# Substitutions in a nanobody designed against an ASCH domain-containing protein

The target is an ASCH domain-containing protein from Pseudomonadota.

Target sequence: MTLQPYVQVDDTPFSVSSADIERHRGKPWRAGRNGVGLNELDYGEVIFRFQDCGRLEEITLQAKVVKLGNVAVPFEALAGFIRGQDPQAFDRAGFLVSPAFGVAFDPAEPFWVTALARHCIPEWEKL

Starting nanobody, numbered sequentially along the chain: QVQLQESGGGLVQPGGSLRLSCAASGFTFSGYSMRWYRQAPGEEREFVAFINSGGDTINYADSVKGRFTISRDNGKNTLYLQMNSLKPEDTAVYFCVARYHGRVASWGQGTQVTVSS

In silico complex, binder last:
Amino acid sequence: MTLQPYVQVDDTPFSVSSADIERHRGKPWRAGRNGVGLNELDYGEVIFRFQDCGRLEEITLQAKVVKLGNVAVPFEALAGFIRGQDPQAFDRAGFLVSPAFGVAFDPAEPFWVTALARHCIPEWEKL
Amino acid sequence: QVQLQESGGGLVQPGGSLRLSCAASGFTFSGYSMRWYRQAPGEEREFVAFINSGGDTINYADSVKGRFTISRDNGKNTLYLQMNSLKPEDTAVYFCVARYHGRVASWGQGTQVTVSS
Repeated sequence: MTLQPYVQVDDTPFSVSSADIERHRGKPWRAGRNGVGLNELDYGEVIFRFQDCGRLEEITLQAKVVKLGNVAVPFEALAGFIRGQDPQAFDRAGFLVSPAFGVAFDPAEPFWVTALARHCIPEWEKL
Repeated sequence: QVQLQESGGGLVQPGGSLRLSCAASGFTFSGYSMRWYRQAPGEEREFVAFINSGGDTINYADSVKGRFTISRDNGKNTLYLQMNSLKPEDTAVYFCVARYHGRVASWGQGTQVTVSS
């Protein structure tokens, strides 16, 4: 995973629509609204989560390594890295959430990492 | 629609036992990791127990280790919490949480557990 916090994940910017995603990736393996009000496009190895208004909220994928600029952080070291680098990192519902890096993940569930849109941080704080 | 419903709460004496159930509907339960949380009045939600989708990774909060057992039956789409040696400090509303690929997917509505003499 190459992450530009709040901007894009690999080649996918947070400005994309669900129609853009389906045009590029085809029909998802599963689509539907989850229990927290987000509309999911599930492609197995990557999941896109949208608000009802169409705004992309989250990109979740399996990442053995998270690249943040010139720093490559293995998943196994990601929690220690975030806690050492982001004094505003917090825990919610078993996820470590980093406002500085725009990510949420559970260290106990490798290798799933959720990249966040900026307006998501308050929603994750309410969990 | 993804739904979770807890049951099995109630009033119990200190040292007693309860078994909580969390019935899941509207999704493929076996693909989800599950947690129990609890919340006493005026407190934040506290982690109790975790079980991954396969049932082979389990973790507990230190305060409940050796007394509580989390389990799941993927054939019945049900999560369980066996609570033994209950203490007044265990009094709370207990919630189950379904988690899917780096996200909370659903919360239960909660079931009250009261441990009182």

All structures and effects on binding described here are computational predictions, not measurements.

1. The starting nanobody is the first template, the best design so far. R99N, G102H and R103I alter its CDR3 loop, where R99 forms salt bridges with target D106 and E109, the G102 backbone hydrogen-bonds to target T114, and R103 pairs with target E58. Predicted binding is greatly reduced. No reliable pose emerges, but losing positive charges opposite acidic residues is a plausible cause.

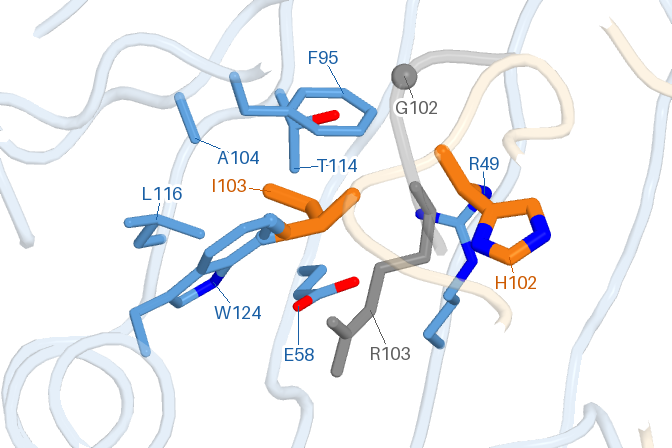
Binder R103I and G102H near target E58, T114 and W124, with old side chains gray, new ones orange and target residues blue. Dashes in these pictures mark polar contacts in a single prediction; the text follows the consensus of the predictions, so the two can differ.

2. R99Y, G102V and S106Q change the arginine facing target D106 and E109, the glycine beside target T114, and a CDR3 serine grazing target G35. The predicted effect is negative. The new contacts are uncertain, though tyrosine cannot reproduce arginine's salt bridges.

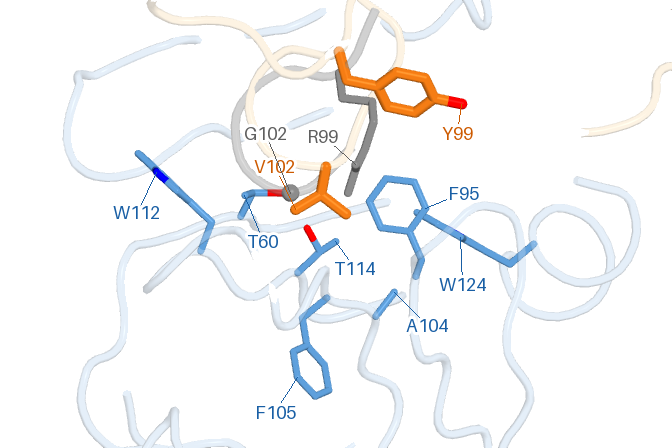
Binder G102V and R99Y near target F95, W112 and T114.

3. S33H in CDR1 accompanies Y100T and H101M in CDR3. S33 hydrogen-bonds to target E109, Y100 bonds to target D42 and R49, and H101 lies against target I47 and W112. By the model, the variant is far less likely to bind. Its placement is unresolved; removing both CDR3 rings may sacrifice close packing.

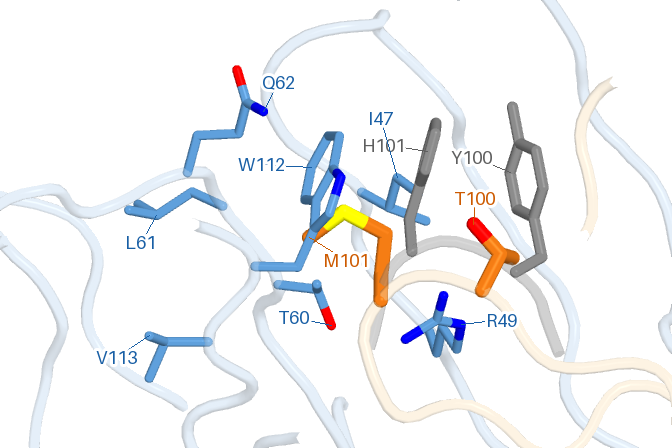
Binder H101M and Y100T, overlaid on the template's pose, near target I47, R49 and W112.

4. H101F and S106T replace the histidine against target I47 and W112 and the serine near target G35. Predicted binding is reduced, with no dependable pose. Phenylalanine lacks histidine's polar nitrogens and threonine adds a branch, so either could be responsible.

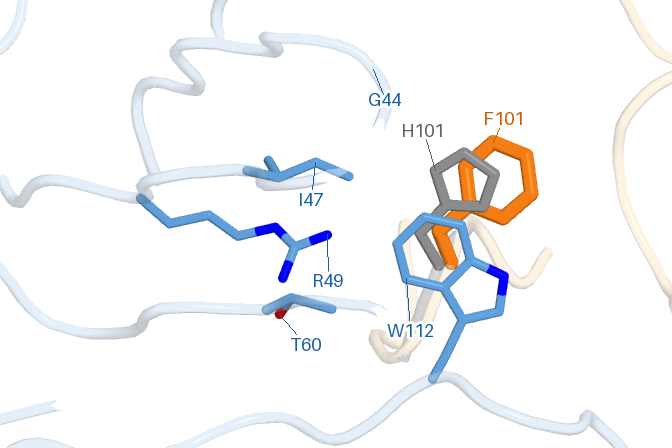
Binder H101F near target I47, R49 and W112.

5. R99H and G102D revisit the positions facing target D106, E109 and T114, while V104Y enlarges a CDR3 valine touching target F95 and L127. The predicted effect is negative. The geometry is uncertain, but losing arginine and adding aspartate probably suits the nearby acidic residues poorly.

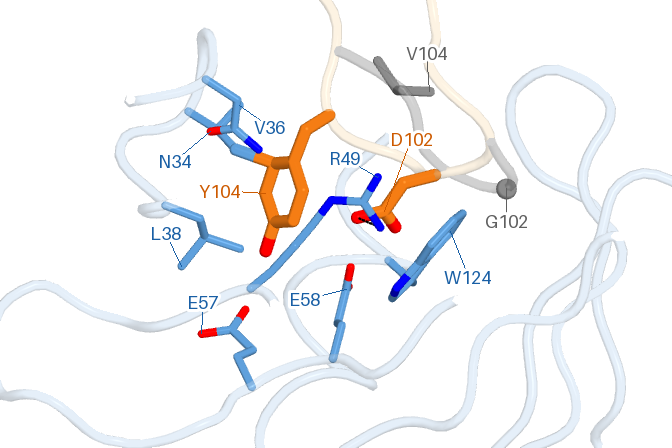
Binder G102D and V104Y near target V36, R49 and E58.

6. R35S replaces a CDR1 arginine paired with target D106, while G102Q and R103H change the residues meeting target T114 and E58. Predicted binding is sharply reduced. The model finds no convincing arrangement, perhaps because salt bridges from both loops are removed together.

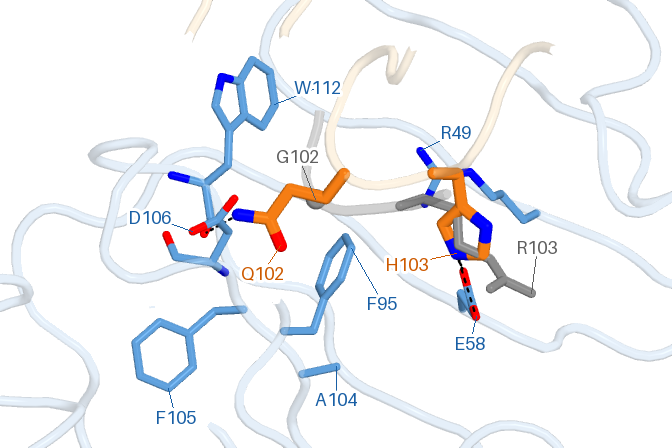
Binder R103H and G102Q near target R49, E58 and F95.

7. R35K, G102N and R103F alter the same partners of target D106, T114 and E58. The variant is much less likely to bind, by the model, and its contacts cannot be assigned. Retaining a positive charge at binder position 35 appears insufficient alongside these CDR3 substitutions.

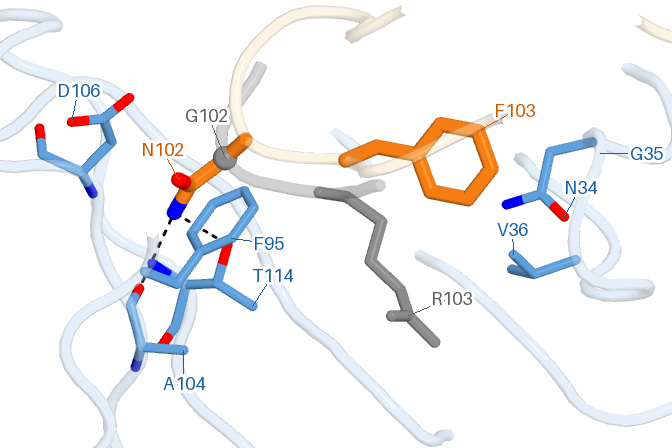
Binder R103F and G102N near target V36, F95 and T114.

8. R35E and R99K change the arginines converging on target D106, and Y100I replaces the tyrosine contacting target D42, I47 and R49. Predicted binding is reduced. Without a trustworthy pose, repulsion between binder E35 and target D106 is only one candidate explanation, and loss of the tyrosine hydroxyl is another.

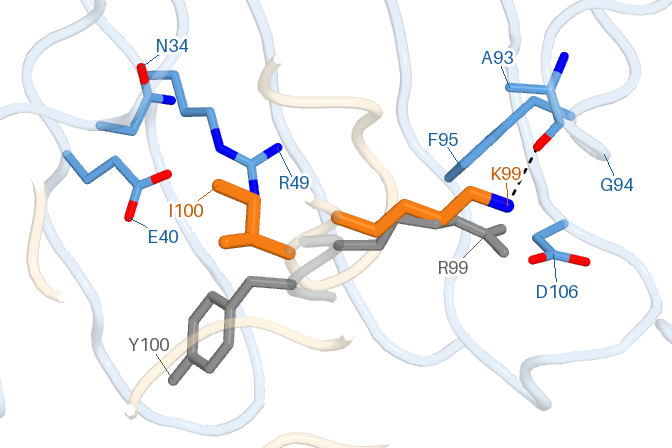
Binder R99K and Y100I near target R49, F95 and D106.

9. G102A alone adds a methyl group to the residue whose backbone bonds to target T114. The predicted effect is negative. The complex is too uncertain to show why, although this version of the loop may depend on glycine's flexibility.

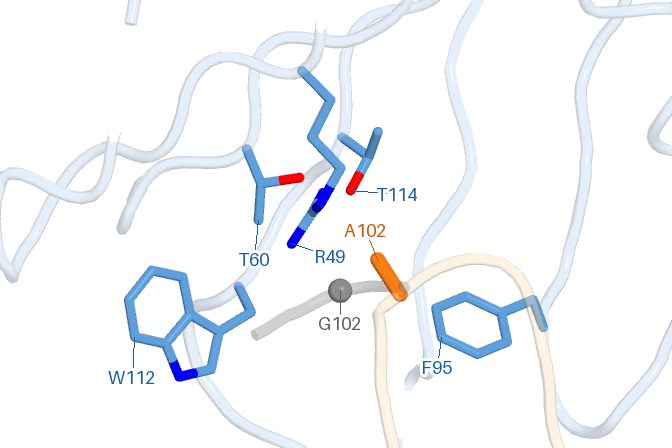
Binder G102A near target F95, W112 and T114.

10. S106A removes the hydroxyl from the serine brushing target G35. Predicted binding is improved, and the variant becomes the template. A106 lightly touches target G35 and V36, binder A105 gains a backbone hydrogen bond to the target V36 backbone, and binder framework residue V2 meets target G35. Alanine may help the neighbouring backbone settle against this target loop.

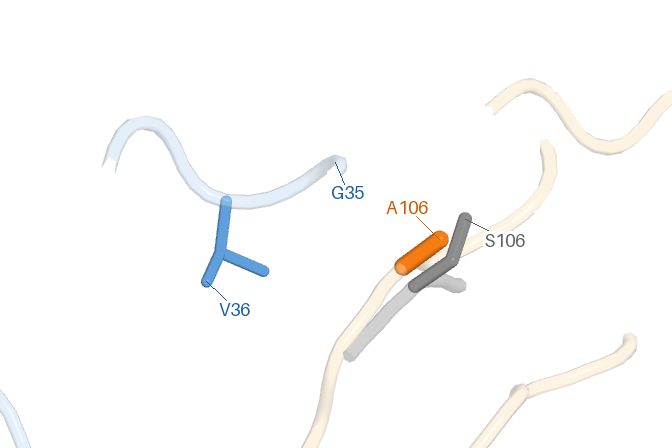
Binder S106A near target G35 and V36.

11. R103G removes the side chain that pairs with target E58 and rests against target R49 and W124. The predicted effect is strongly negative, and no credible pose remains. This lone substitution implicates the arginine directly: its charge and long contact surface probably both matter, though glycine may also loosen the loop.

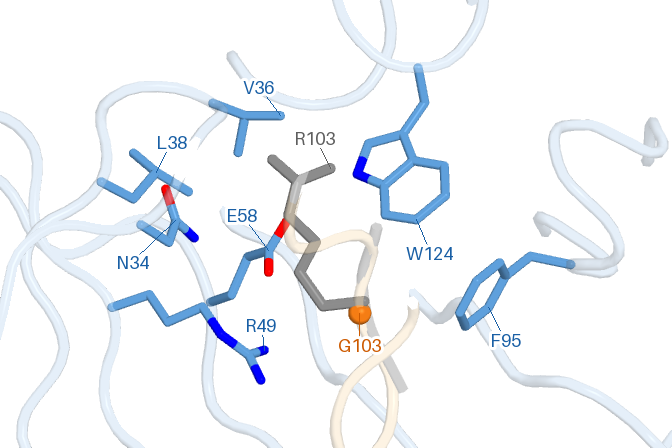
Binder R103G near target R49, E58 and W124.

12. G102A is paired with A105S, at positions whose backbones bond to target T114 and to target G35 and V36, respectively. By the model, the variant is more likely to bind, and both substitutions are kept. Those bonds persist and A102 nestles against target W112 and V113, although binder H101 loses its backbone bond to target R49. The contrast with round 9 suggests that alanine's fit depends on binder S105, A106 or both.

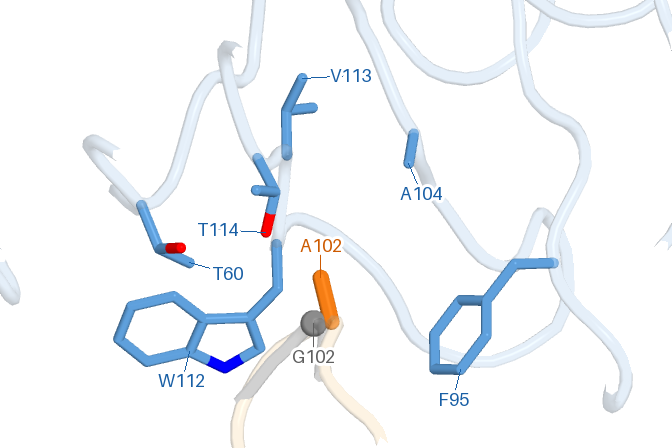
Binder G102A near target W112, V113 and T114.

13. T28Y places an aromatic ring at a CDR1 position with no consistent target contact. Predicted binding is essentially unchanged, and the template stands. Y28 also finds no lasting partner, which may explain the result. A hydrogen bond between binder H101 and target W112 disappears without evident cost.

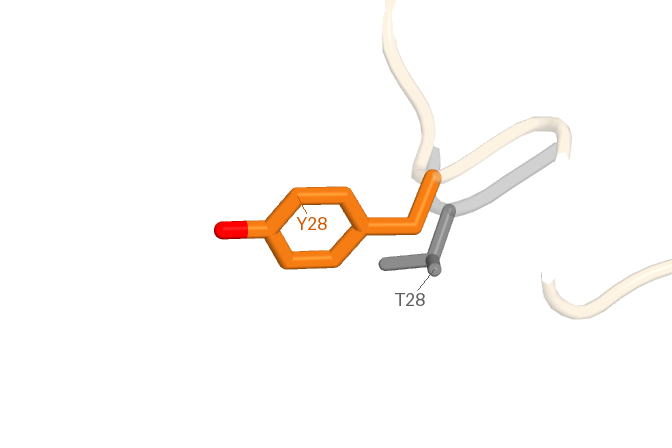
Binder T28Y, with no target residue close enough to draw.

14. R99K, V104I and A106S are chemically conservative. R99 pairs with target D106 and E109, touches target F95 and bonds to the target A93 backbone; V104 skims target V36, A93 and F95; A106 borders target G35 and V36. Predicted binding is greatly reduced, leaving the pose undetermined. Lysine may not match arginine's hydrogen-bonding geometry, and A106S reverses an earlier favorable substitution.

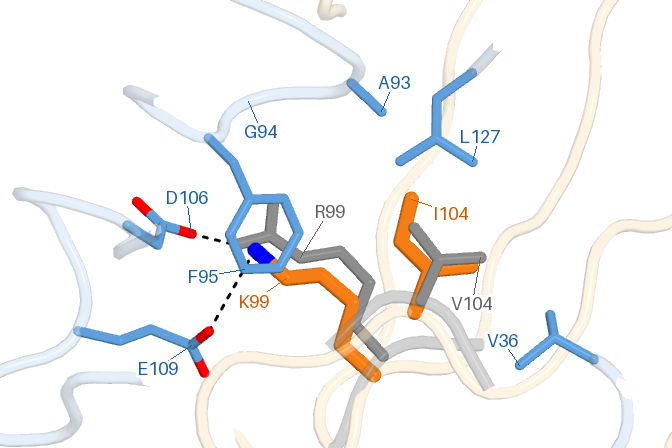
Binder R99K and V104I near target F95, D106 and E109.

15. T28Y and G31D alter CDR1 residues without stable target contacts, while V104I extends the valine grazing target V36, A93 and F95. The predicted effect is positive, and all three enter the template. Y28 lies against target R30, D31 forms a salt bridge with it, and I104 rests on target F95, while binder S33 loses its bond to target E109. Given round 13, D31 may hold the target arginine within the tyrosine's reach, but the individual contributions cannot be separated.

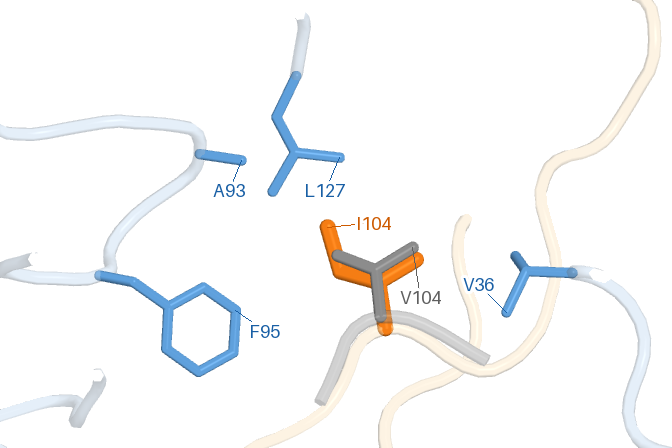
Binder V104I near target V36, A93, F95 and L127.

16. Y28T and A102G restore the starting residues at positions now touching target R30 and W112. Predicted binding is reduced. T28 makes no lasting contact, and the G102 backbone bonds to target E109 instead of T114. Binder R35, Y100 and H101 lose polar links to target D106, R49 and W112, respectively. The interface appears to shift, though neither substitution is tested alone.

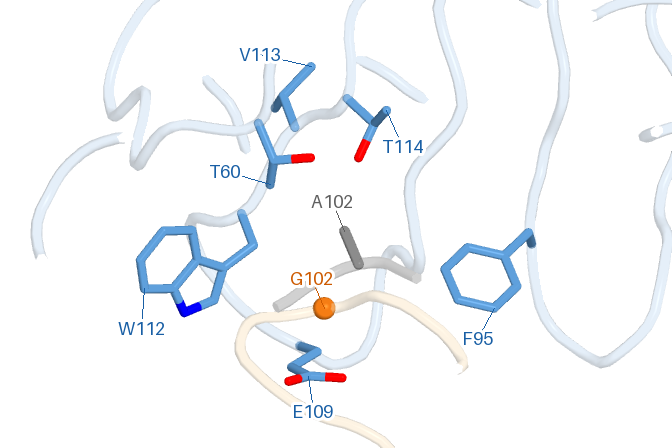
Binder A102G near target E109, W112 and T114.

The best design is the template from round 15, carrying T28Y, G31D, G102A, V104I, A105S and S106A. Its predicted binding is greatly improved over the start, with moderate confidence in the modelled interface.

Final nanobody: QVQLQESGGGLVQPGGSLRLSCAASGFYFSDYSMRWYRQAPGEEREFVAFINSGGDTINYADSVKGRFTISRDNGKNTLYLQMNSLKPEDTAVYFCVARYHARISAWGQGTQVTVSS

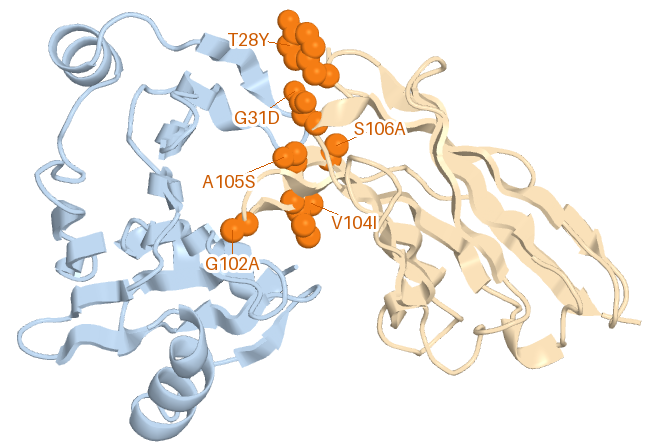
The final complex, with the target pale blue, the binder pale orange and side chains that differ from the start as orange spheres.

The predictions favor a binder whose CDR3 carries most of the interface, with arginines facing the target's acidic residues. The clearest case is R103, against target E58, R49 and W124. R99, opposite target D106 and E109, and R35 in CDR1, opposite target D106, also appear valuable, although they change only in combination. The same caution applies to the polar aromatic residues Y100 and H101, which cover target I47 and reach target D42 and W112.

Around this core, the model prefers small residues: A102 against target W112, together with S105 and A106 along target G35 and V36. It also favors, as a group, hydrophobic I104 on target F95 and aromatic Y28 and acidic D31 around target R30. The predictions argue against removing the interface arginines, assuming lysine can replace them, or putting larger residues at binder position 102, where even alanine appears to need suitable neighbours.